The target is the sulfur carrier subunit of molybdopterin synthase from Verrucomicrobiae, a small protein involved in making the molybdenum cofactor. Its site spans strand residues such as Leu6, Phe8 and Met76, the loop from Cys58 to Tyr60, and the tail around Val79.

Target sequence: MTVRVLFFSLLQDVTGETEIEVNLQSDVADLGNLLEQVFQRFPDLREWESKLLLSVDCEYADRETPLSDGCEIALMPPVQGG

The binder is a nanobody, numbered sequentially along its chain, with binding loops CDR1, CDR2 and CDR3.

Starting sequence: QVQLVESGGGLVQPGGSLRLSCAASGFTFRPILFNWYRQVPGQGLEWVTSIGREGHAKYADSVKGRFTVSRDNPKSTVSLQMNSLKPEDTGVYYCMAYVLSRPPTEHWGQGTQVTVSS

Folding the sequences together gives this model.
């Protein structure tokens, strides 16, 4: 399956991209599977893993959220208190 | 251009309630993920809550059970119902939107003051 990943705010600076296309070799994947491929491509993002806000097709999502072919994932840096 | 305008702030006693509103305009046909942040005096911005297009919400631990976010897509508004307010909730509350455009953008409102004091 093929999905599109959007980077917001400072994540654009970390990756050098505003968006990428990712081809997942499996037709069954979740957001966690996608994130591992993204982190392999952009290792500097891995330090953000626990802090990222994630969405799938403009709905707040978790690592367990199943993906569909052609969906849009957004990675957003949260400003967390303390 | 996307504009966000917050309203509903004010002065309230501890234990009281306020309902904030965020009116969004200037976006067309693009999904938007909404957030509320607050600026506590002398501290950085603190994330309060997020809500997606279908109304799925997440909350900071400090506000769970007291705050409820909702969104009215036909009216392009987001609301934050704040109950059982504490002095620690005092701050400027900002509505923020992630717009899934190309390139992706974020937009902030001007903020609305919430003061919880006796």
């Amino acid at each position: 399956m093929t999905v599109r990943v959007l980077f917001f705010s400072l994540l654009q600076d970390v990756t050098g991209e505003t968006e990428i296309e990712v081809n997942l070799q499996s037709d069954v994947a979740d957001l966690g599977n996608l994130l591992e491929q993204v982190f392999q491509r952009f290792p500097d993002l891995r330090e953000w893993e626990s802090k990222l806000l994630l969405s799938v097709d403009c709905e707040y999502a978790d690592r367990e959220t199943p993906l569909s072919d052609g969906c849009e994932i957004a990675l957003m840096p949260p400003v967390q208190g303390g | 251009q996307v504009q966000l305008v917050e309203s509903g702030g004010g002065l309230v006693q501890p234990g009281g309630s306020l309902r904030l509103s965020c009116a969004a305009s200037g976006f067309t046909f693009r999904p938007i993920l909404f957030n509320w942040y607050r600026q506590v005096p002398g501290q950085g911005l603190e994330w309060v809550t997020s809500i997606g297009r279908e109304g799925h919400a997440k909350y900071a631990d400090s506000v769970k059970g007291r705050f409820t976010v909702s969104r009215d897509n036909p009216k392009s508004t987001v609301s934050l119902q704040m109950n059982s307010l504490k002095p620690e909730d005092t701050g400027v509350y900002y509505c923020m939107a992630y717009v899934l455009s190309r390139p992706p953008t974020e937009h902030w409102g001007q903020g609305t003051q919430v003061t919880v004091s006796s």

All structures and effects on binding here are computed, not measured, and each verdict reflects how a structure prediction model judges the interface. Every mutant is made from and compared with the current lead, initially the starting design. Changes always refer to binder residues.

## Mutant 1

What do Leu100Ser and Thr105Asp, both in CDR3, do to binding?

Result: Predicted binding is essentially unchanged, and the lead stays. Leu100 rests against target Leu6, Phe8 and Cys58, whereas the small serine only grazes that area. Position 105 skims target Phe8 either way. Binder Lys58 loses its salt bridge to target Asp62, but new contacts from binder Arg30 and Ile32 may offset the losses.

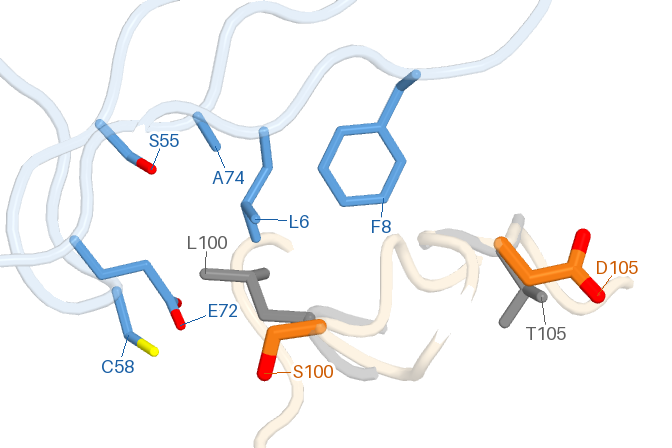
Leu100Ser and Thr105Asp near target Leu6, Phe8 and Cys58, with old side chains gray, new ones orange and target residues blue. Dashes in these pictures mark polar contacts in a single prediction; the text follows the consensus of the predictions, so the two can differ.

## Mutant 2

How does Arg53Phe in CDR2 fare alongside Pro104Asn in CDR3?

Result: The pair is computed to be unfavorable and is dropped. In the lead, Arg53 forms backbone hydrogen bonds with target Cys58 and Glu59, while Pro104 lies against target Phe8 and hydrogen-bonds through its backbone to Gln12. The mutant cannot be placed reliably, so neither change can be singled out.

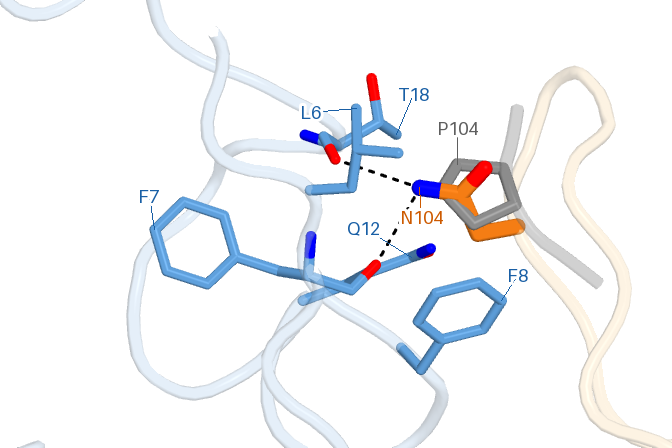
Pro104Asn with target Phe8, Gln12 and Thr18.

## Mutant 3

What follows from Arg53Ile in CDR2 with Pro103Ala in CDR3?

Result: Predicted binding is reduced, so the lead stands. Ile53 still contacts target Cys58 and Glu59 but loses the backbone pairing with Cys58. Ala103 gives up proline's contact with target Thr18. Binder Glu54 also sits close to target Glu59, where the negative charges may repel.

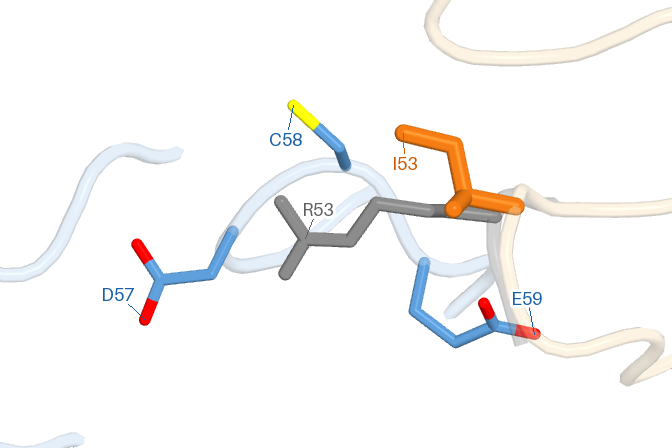
Arg53Ile beside target Asp57, Cys58 and Glu59.

## Mutant 4

What is the effect of Leu33Val in CDR1 plus Pro103Asn in CDR3?

Result: This mutant is predicted to bind far more weakly and is set aside. Leu33 and Pro103 normally meet target Met76 and Thr18, respectively. Shortening one side chain and making the other polar could weaken both contacts, though the model offers no trustworthy arrangement to check.

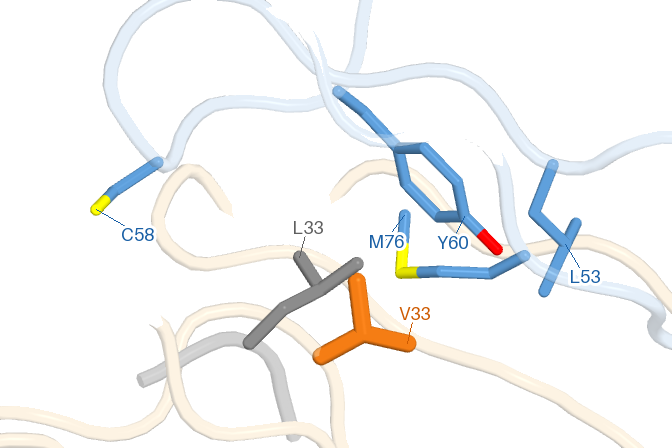
Leu33Val among target Leu53, Tyr60 and Met76.

## Mutant 5

How do Leu33Asp in CDR1 and Tyr98Pro in CDR3 compare with the lead?

Result: They are far inferior by the score, and neither is kept. Both original residues lean on target Met76, and Tyr98 also meets target Phe8 and hydrogen-bonds to the backbone of Pro77. No dependable complex emerges. Plausibly, a charge suits this nonpolar patch poorly, and proline cannot replace tyrosine's ring or hydroxyl.

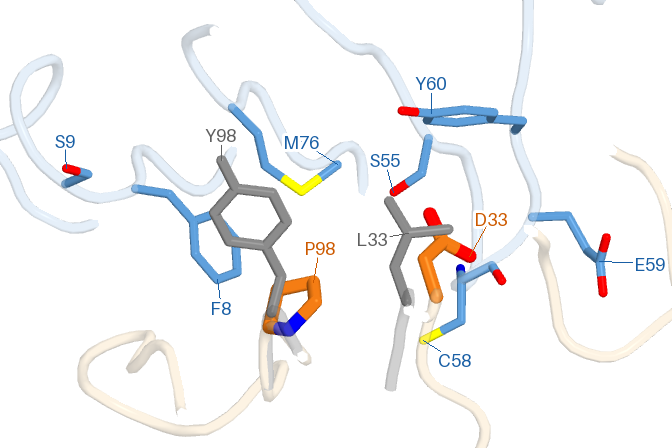
Leu33Asp and Tyr98Pro near target Phe8, Tyr60 and Met76.

## Mutant 6

What happens when Leu33Asn in CDR1 accompanies Gly52Ile in CDR2?

Result: Predicted binding is reduced, and the starting design remains the lead. Asparagine puts a polar group where leucine met target Met76, while isoleucine adds bulk where glycine only brushed target Cys58, Glu59 and Tyr60. The mutant's position is too uncertain to reveal which matters.

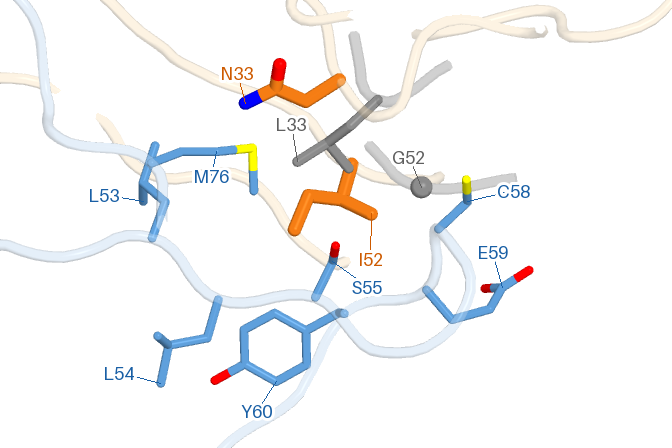
Gly52Ile and Leu33Asn with target Cys58, Glu59, Tyr60 and Met76.

## Mutant 7

What does Thr105Ser in CDR3 do alone?

Result: It leaves predicted binding about level and is not adopted. Both residues make only glancing contact with target Phe8, so threonine's extra methyl group appears to contribute little.

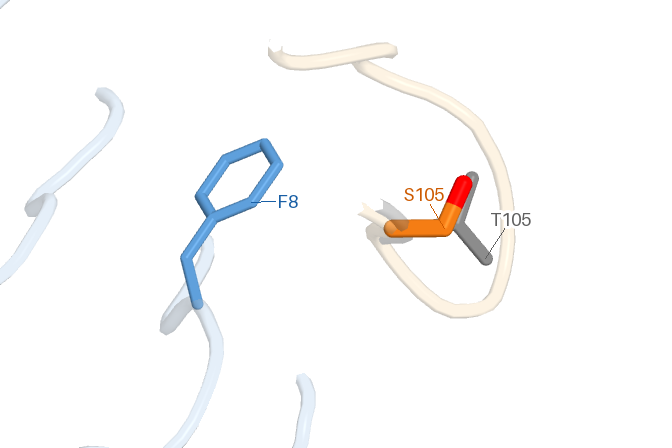
Thr105Ser next to target Phe8.

## Mutant 8

How does Gly52Ile in CDR2 fare with Leu100Ile in CDR3?

Result: Predicted binding is improved, and this becomes the current lead. Ile52 settles against target Cys58, Glu59 and Tyr60, which glycine hardly reached. Ile100 keeps target Leu6 but loses Phe8 and Cys58. Binder Ile32 now meets target Met76, and Arg53 trades its Cys58 contact for a salt bridge with target Glu59, from which binder Glu54 withdraws.

Filling the space at 52 is a plausible source of the gain, although neither change is tested alone. The outcome also suggests that Leu33Asn was the liability in mutant 6.

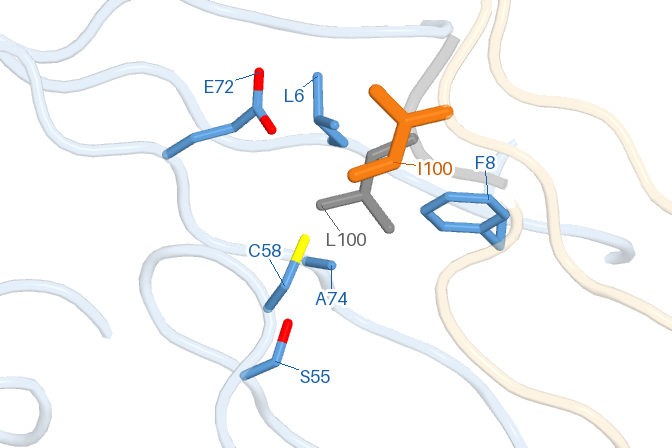
Leu100Ile beside target Leu6, Phe8 and Cys58.

## Mutant 9

What comes of Tyr98Trp and Pro103Ile, both in CDR3?

Result: The combination is computed to be strongly unfavorable and is discarded. In the current lead, Tyr98 contacts target Phe8, Ser9 and Met76 and bonds to the Pro77 backbone, while Pro103 touches target Thr18. Tryptophan is larger and lacks the hydroxyl, which may spoil that fit, but without a credible complex the cause stays open.

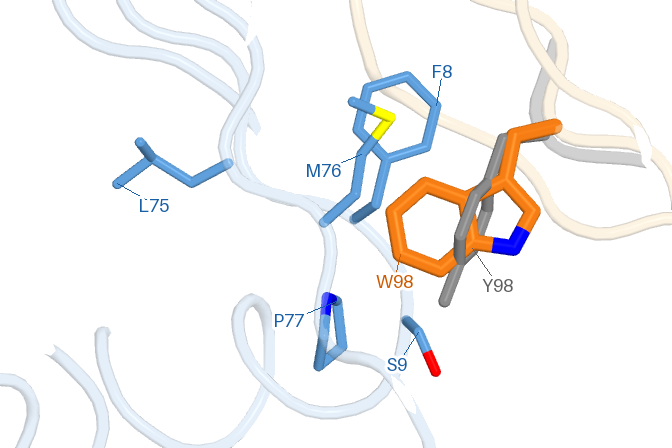
Tyr98Trp, overlaid on the lead's pose, with target Phe8, Ser9, Met76 and Pro77.

## Mutant 10

What do Ile51Glu in CDR2 and Tyr98Leu in CDR3 do together?

Result: Predicted binding is greatly reduced, so the lead holds. Ile51 only skims target Tyr60, and a charge there might instead disturb the nanobody's own fold. Leucine at 98 stays hydrophobic but cannot supply the side-chain hydrogen bond to target Pro77. Both explanations are tentative, since the model cannot settle on a placement.

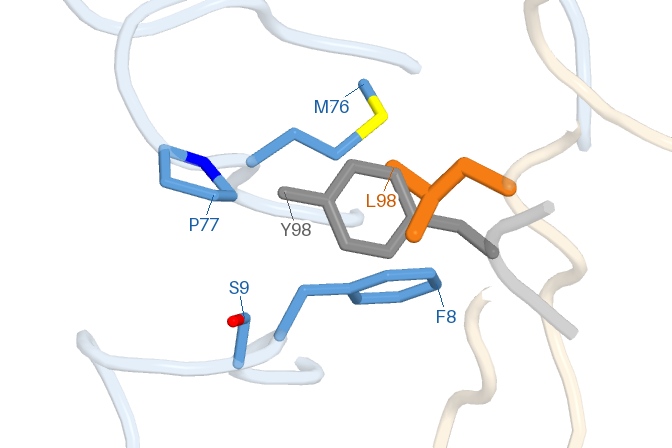
Tyr98Leu near target Phe8, Ser9, Met76 and Pro77.

## Mutant 11

How does the single CDR2 change His56Leu perform?

Result: The mutant is predicted to bind more weakly and is not kept. His56 lies against target Tyr60, whereas leucine only brushes Tyr60 and Glu59. Its branched shape apparently fits this spot less well, despite being more hydrophobic.

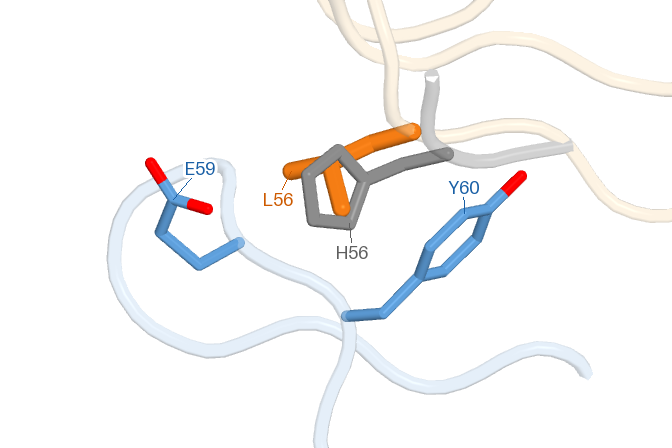
His56Leu beside target Glu59 and Tyr60.

## Mutant 12

What is the outcome of Ile51Val in CDR2 with Thr105Ile in CDR3?

Result: The pair is inferior by the score and goes no further. Before and after, position 51 grazes target Tyr60 and position 105 grazes target Phe8. Binder Trp108 even gains contact with target Val79, so the contacts do not explain the decline.

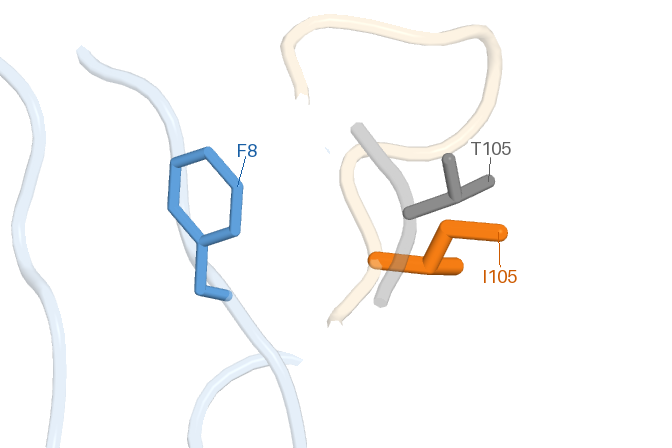
Thr105Ile next to target Phe8.

## Mutant 13

How do the CDR3 changes Tyr98Thr and Arg102Lys affect binding?

Result: Predicted binding is sharply reduced, and the lead is retained. Arg102 forms a salt bridge with target Glu19 while lying near the like-charged Arg4, and lysine preserves its charge. Threonine, however, is probably too short to span target Phe8, Met76 and Pro77 as tyrosine does. That makes it the likelier cause, though no reliable structure confirms this.

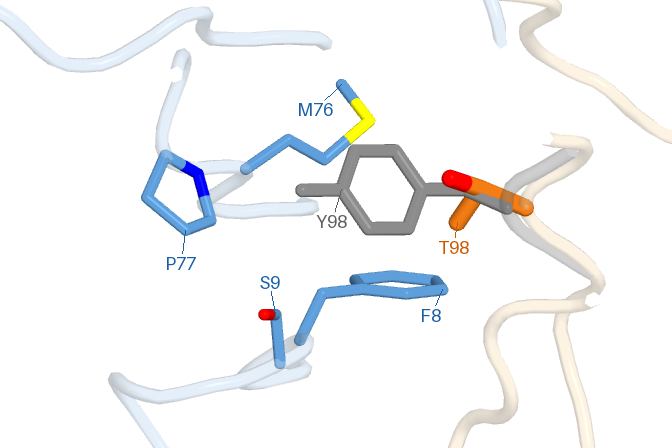
Tyr98Thr, overlaid on the lead's pose, with target Phe8, Ser9, Met76 and Pro77.

## Mutant 14

What happens with Ile52Glu and Arg53Lys, neighbors in CDR2?

Result: These changes are computed to be unfavorable and are dropped. Glu52 gains a hydrogen bond to the backbone of target Tyr60 but loses contact with Cys58. Lys53 touches target Cys58 and lacks arginine's salt bridge to Glu59. Binder Glu54 also returns to target Glu59, so that acidic residue loses a positive partner while facing negative charges, a likely cost.

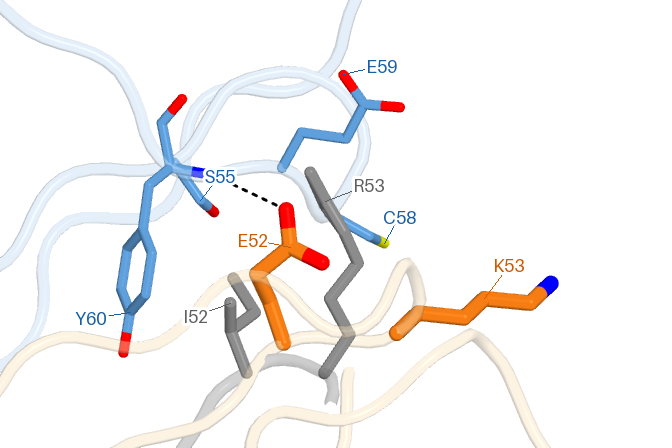
Ile52Glu and Arg53Lys along target Cys58, Glu59 and Tyr60.

## Mutant 15

What is the effect of Ser50Asp with His56Ala in CDR2?

Result: The mutant is predicted to bind more tightly and becomes the current lead. Ser50 hardly reached target Tyr60, but Asp50 rests against it and forms side-chain and backbone hydrogen bonds. Ala56 keeps contact with Tyr60 and adds a backbone hydrogen bond. Elsewhere, binder Leu33 meets target Leu53, Tyr37 bonds to the backbone of target Val79, and Trp108 touches that valine.

A smaller residue at 56 may let the loop close around Tyr60, but the credit belongs to the pair.

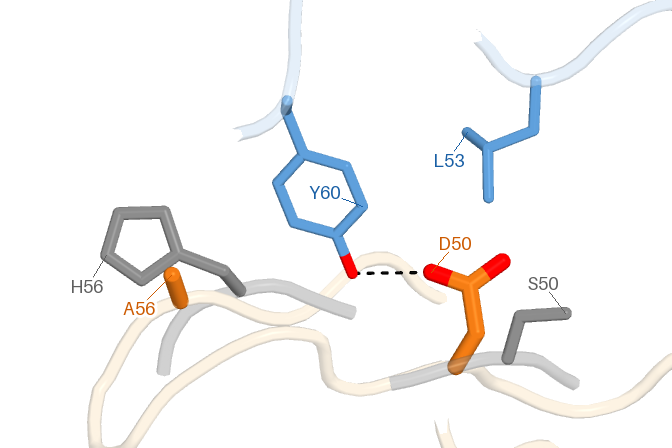
Ser50Asp and His56Ala with target Leu53 and Tyr60.

## Mutant 16

How does Ala57Asp in CDR2 fare with Pro104Lys in CDR3?

Result: It is far inferior by the score, and both changes are abandoned. Ala57 only grazes target Tyr60, but Pro104 nestles against target Phe8 and Thr18, with a backbone hydrogen bond to Gln12. Flexible, charged lysine could undo that fit. The predicted complex is too uncertain to separate this from the effect of the added aspartate.

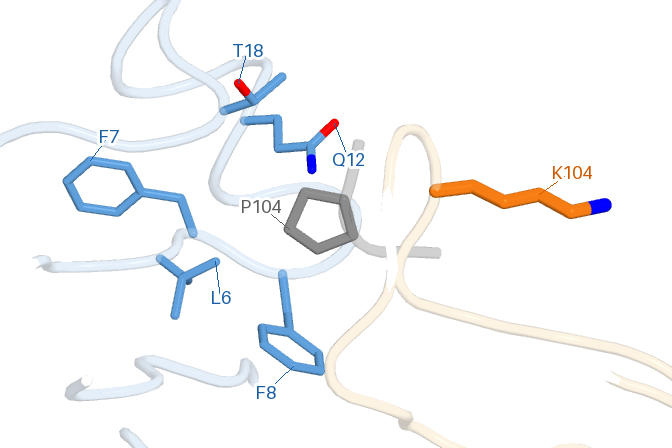
Pro104Lys near target Phe8, Gln12 and Thr18.

## Mutant 17

What does Pro103Ile in CDR3 do alone?

Result: Predicted binding is improved, and the change is carried forward. Isoleucine contacts target Thr18 just as proline did. Binder Arg30 gains a salt bridge with target Glu72, while Ile32 leaves target Cys58, and the bonds from Tyr37 to target Val79 and from Ala56 to target Tyr60 disappear.

These mixed shifts do not clearly explain the gain. The result does point toward Tyr98Trp as the problem in mutant 9, although that was built on an earlier lead.

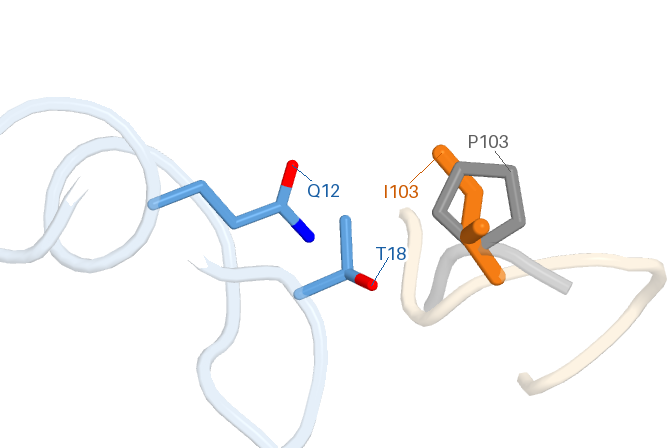
Pro103Ile beside target Gln12 and Thr18.

## What the predictions favor

Mutant 17 is the best design overall, carrying Ser50Asp, Gly52Ile, His56Ala, Leu100Ile and Pro103Ile. Its predicted binding is greatly improved over the start, with moderate confidence in the modelled interface.

Final sequence: QVQLVESGGGLVQPGGSLRLSCAASGFTFRPILFNWYRQVPGQGLEWVTDIIREGAAKYADSVKGRFTVSRDNPKSTVSLQMNSLKPEDTGVYYCMAYVISRIPTEHWGQGTQVTVSS

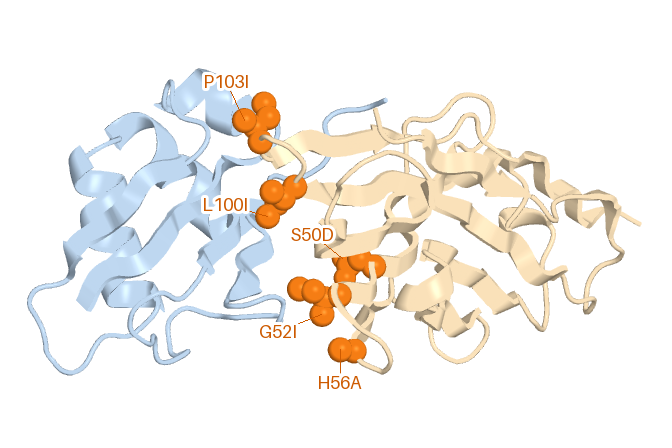
The final complex, with the target pale blue, the binder pale orange and side chains that differ from the start as orange spheres.

At the target's nonpolar patch around Phe8 and Met76, the predictions favor binder Tyr98, with its ring and hydroxyl, and hydrophobic Leu33, supported by Ile32. Every mutant replacing Tyr98 or Leu33 is computed to be worse, though each carries a second change. Binder framework residues Tyr37 and Trp108 extend the interface to target Val79.

Along target Cys58 to Tyr60, the favored CDR2 combines hydrophobic bulk at 52, arginine at 53 to pair with Glu59, and hydrogen-bonding Asp50 together with small Ala56. In CDR3, the favored residues are Pro104 against target Phe8 and isoleucines at 100 and 103 against target Leu6 and Thr18. Position 105 appears to accept small polar residues.

The predictions argue against shorter or polar residues at 33, leucine at 56, replacing Tyr98 or Pro104, and bringing negative charge toward target Glu59 while giving up Arg53.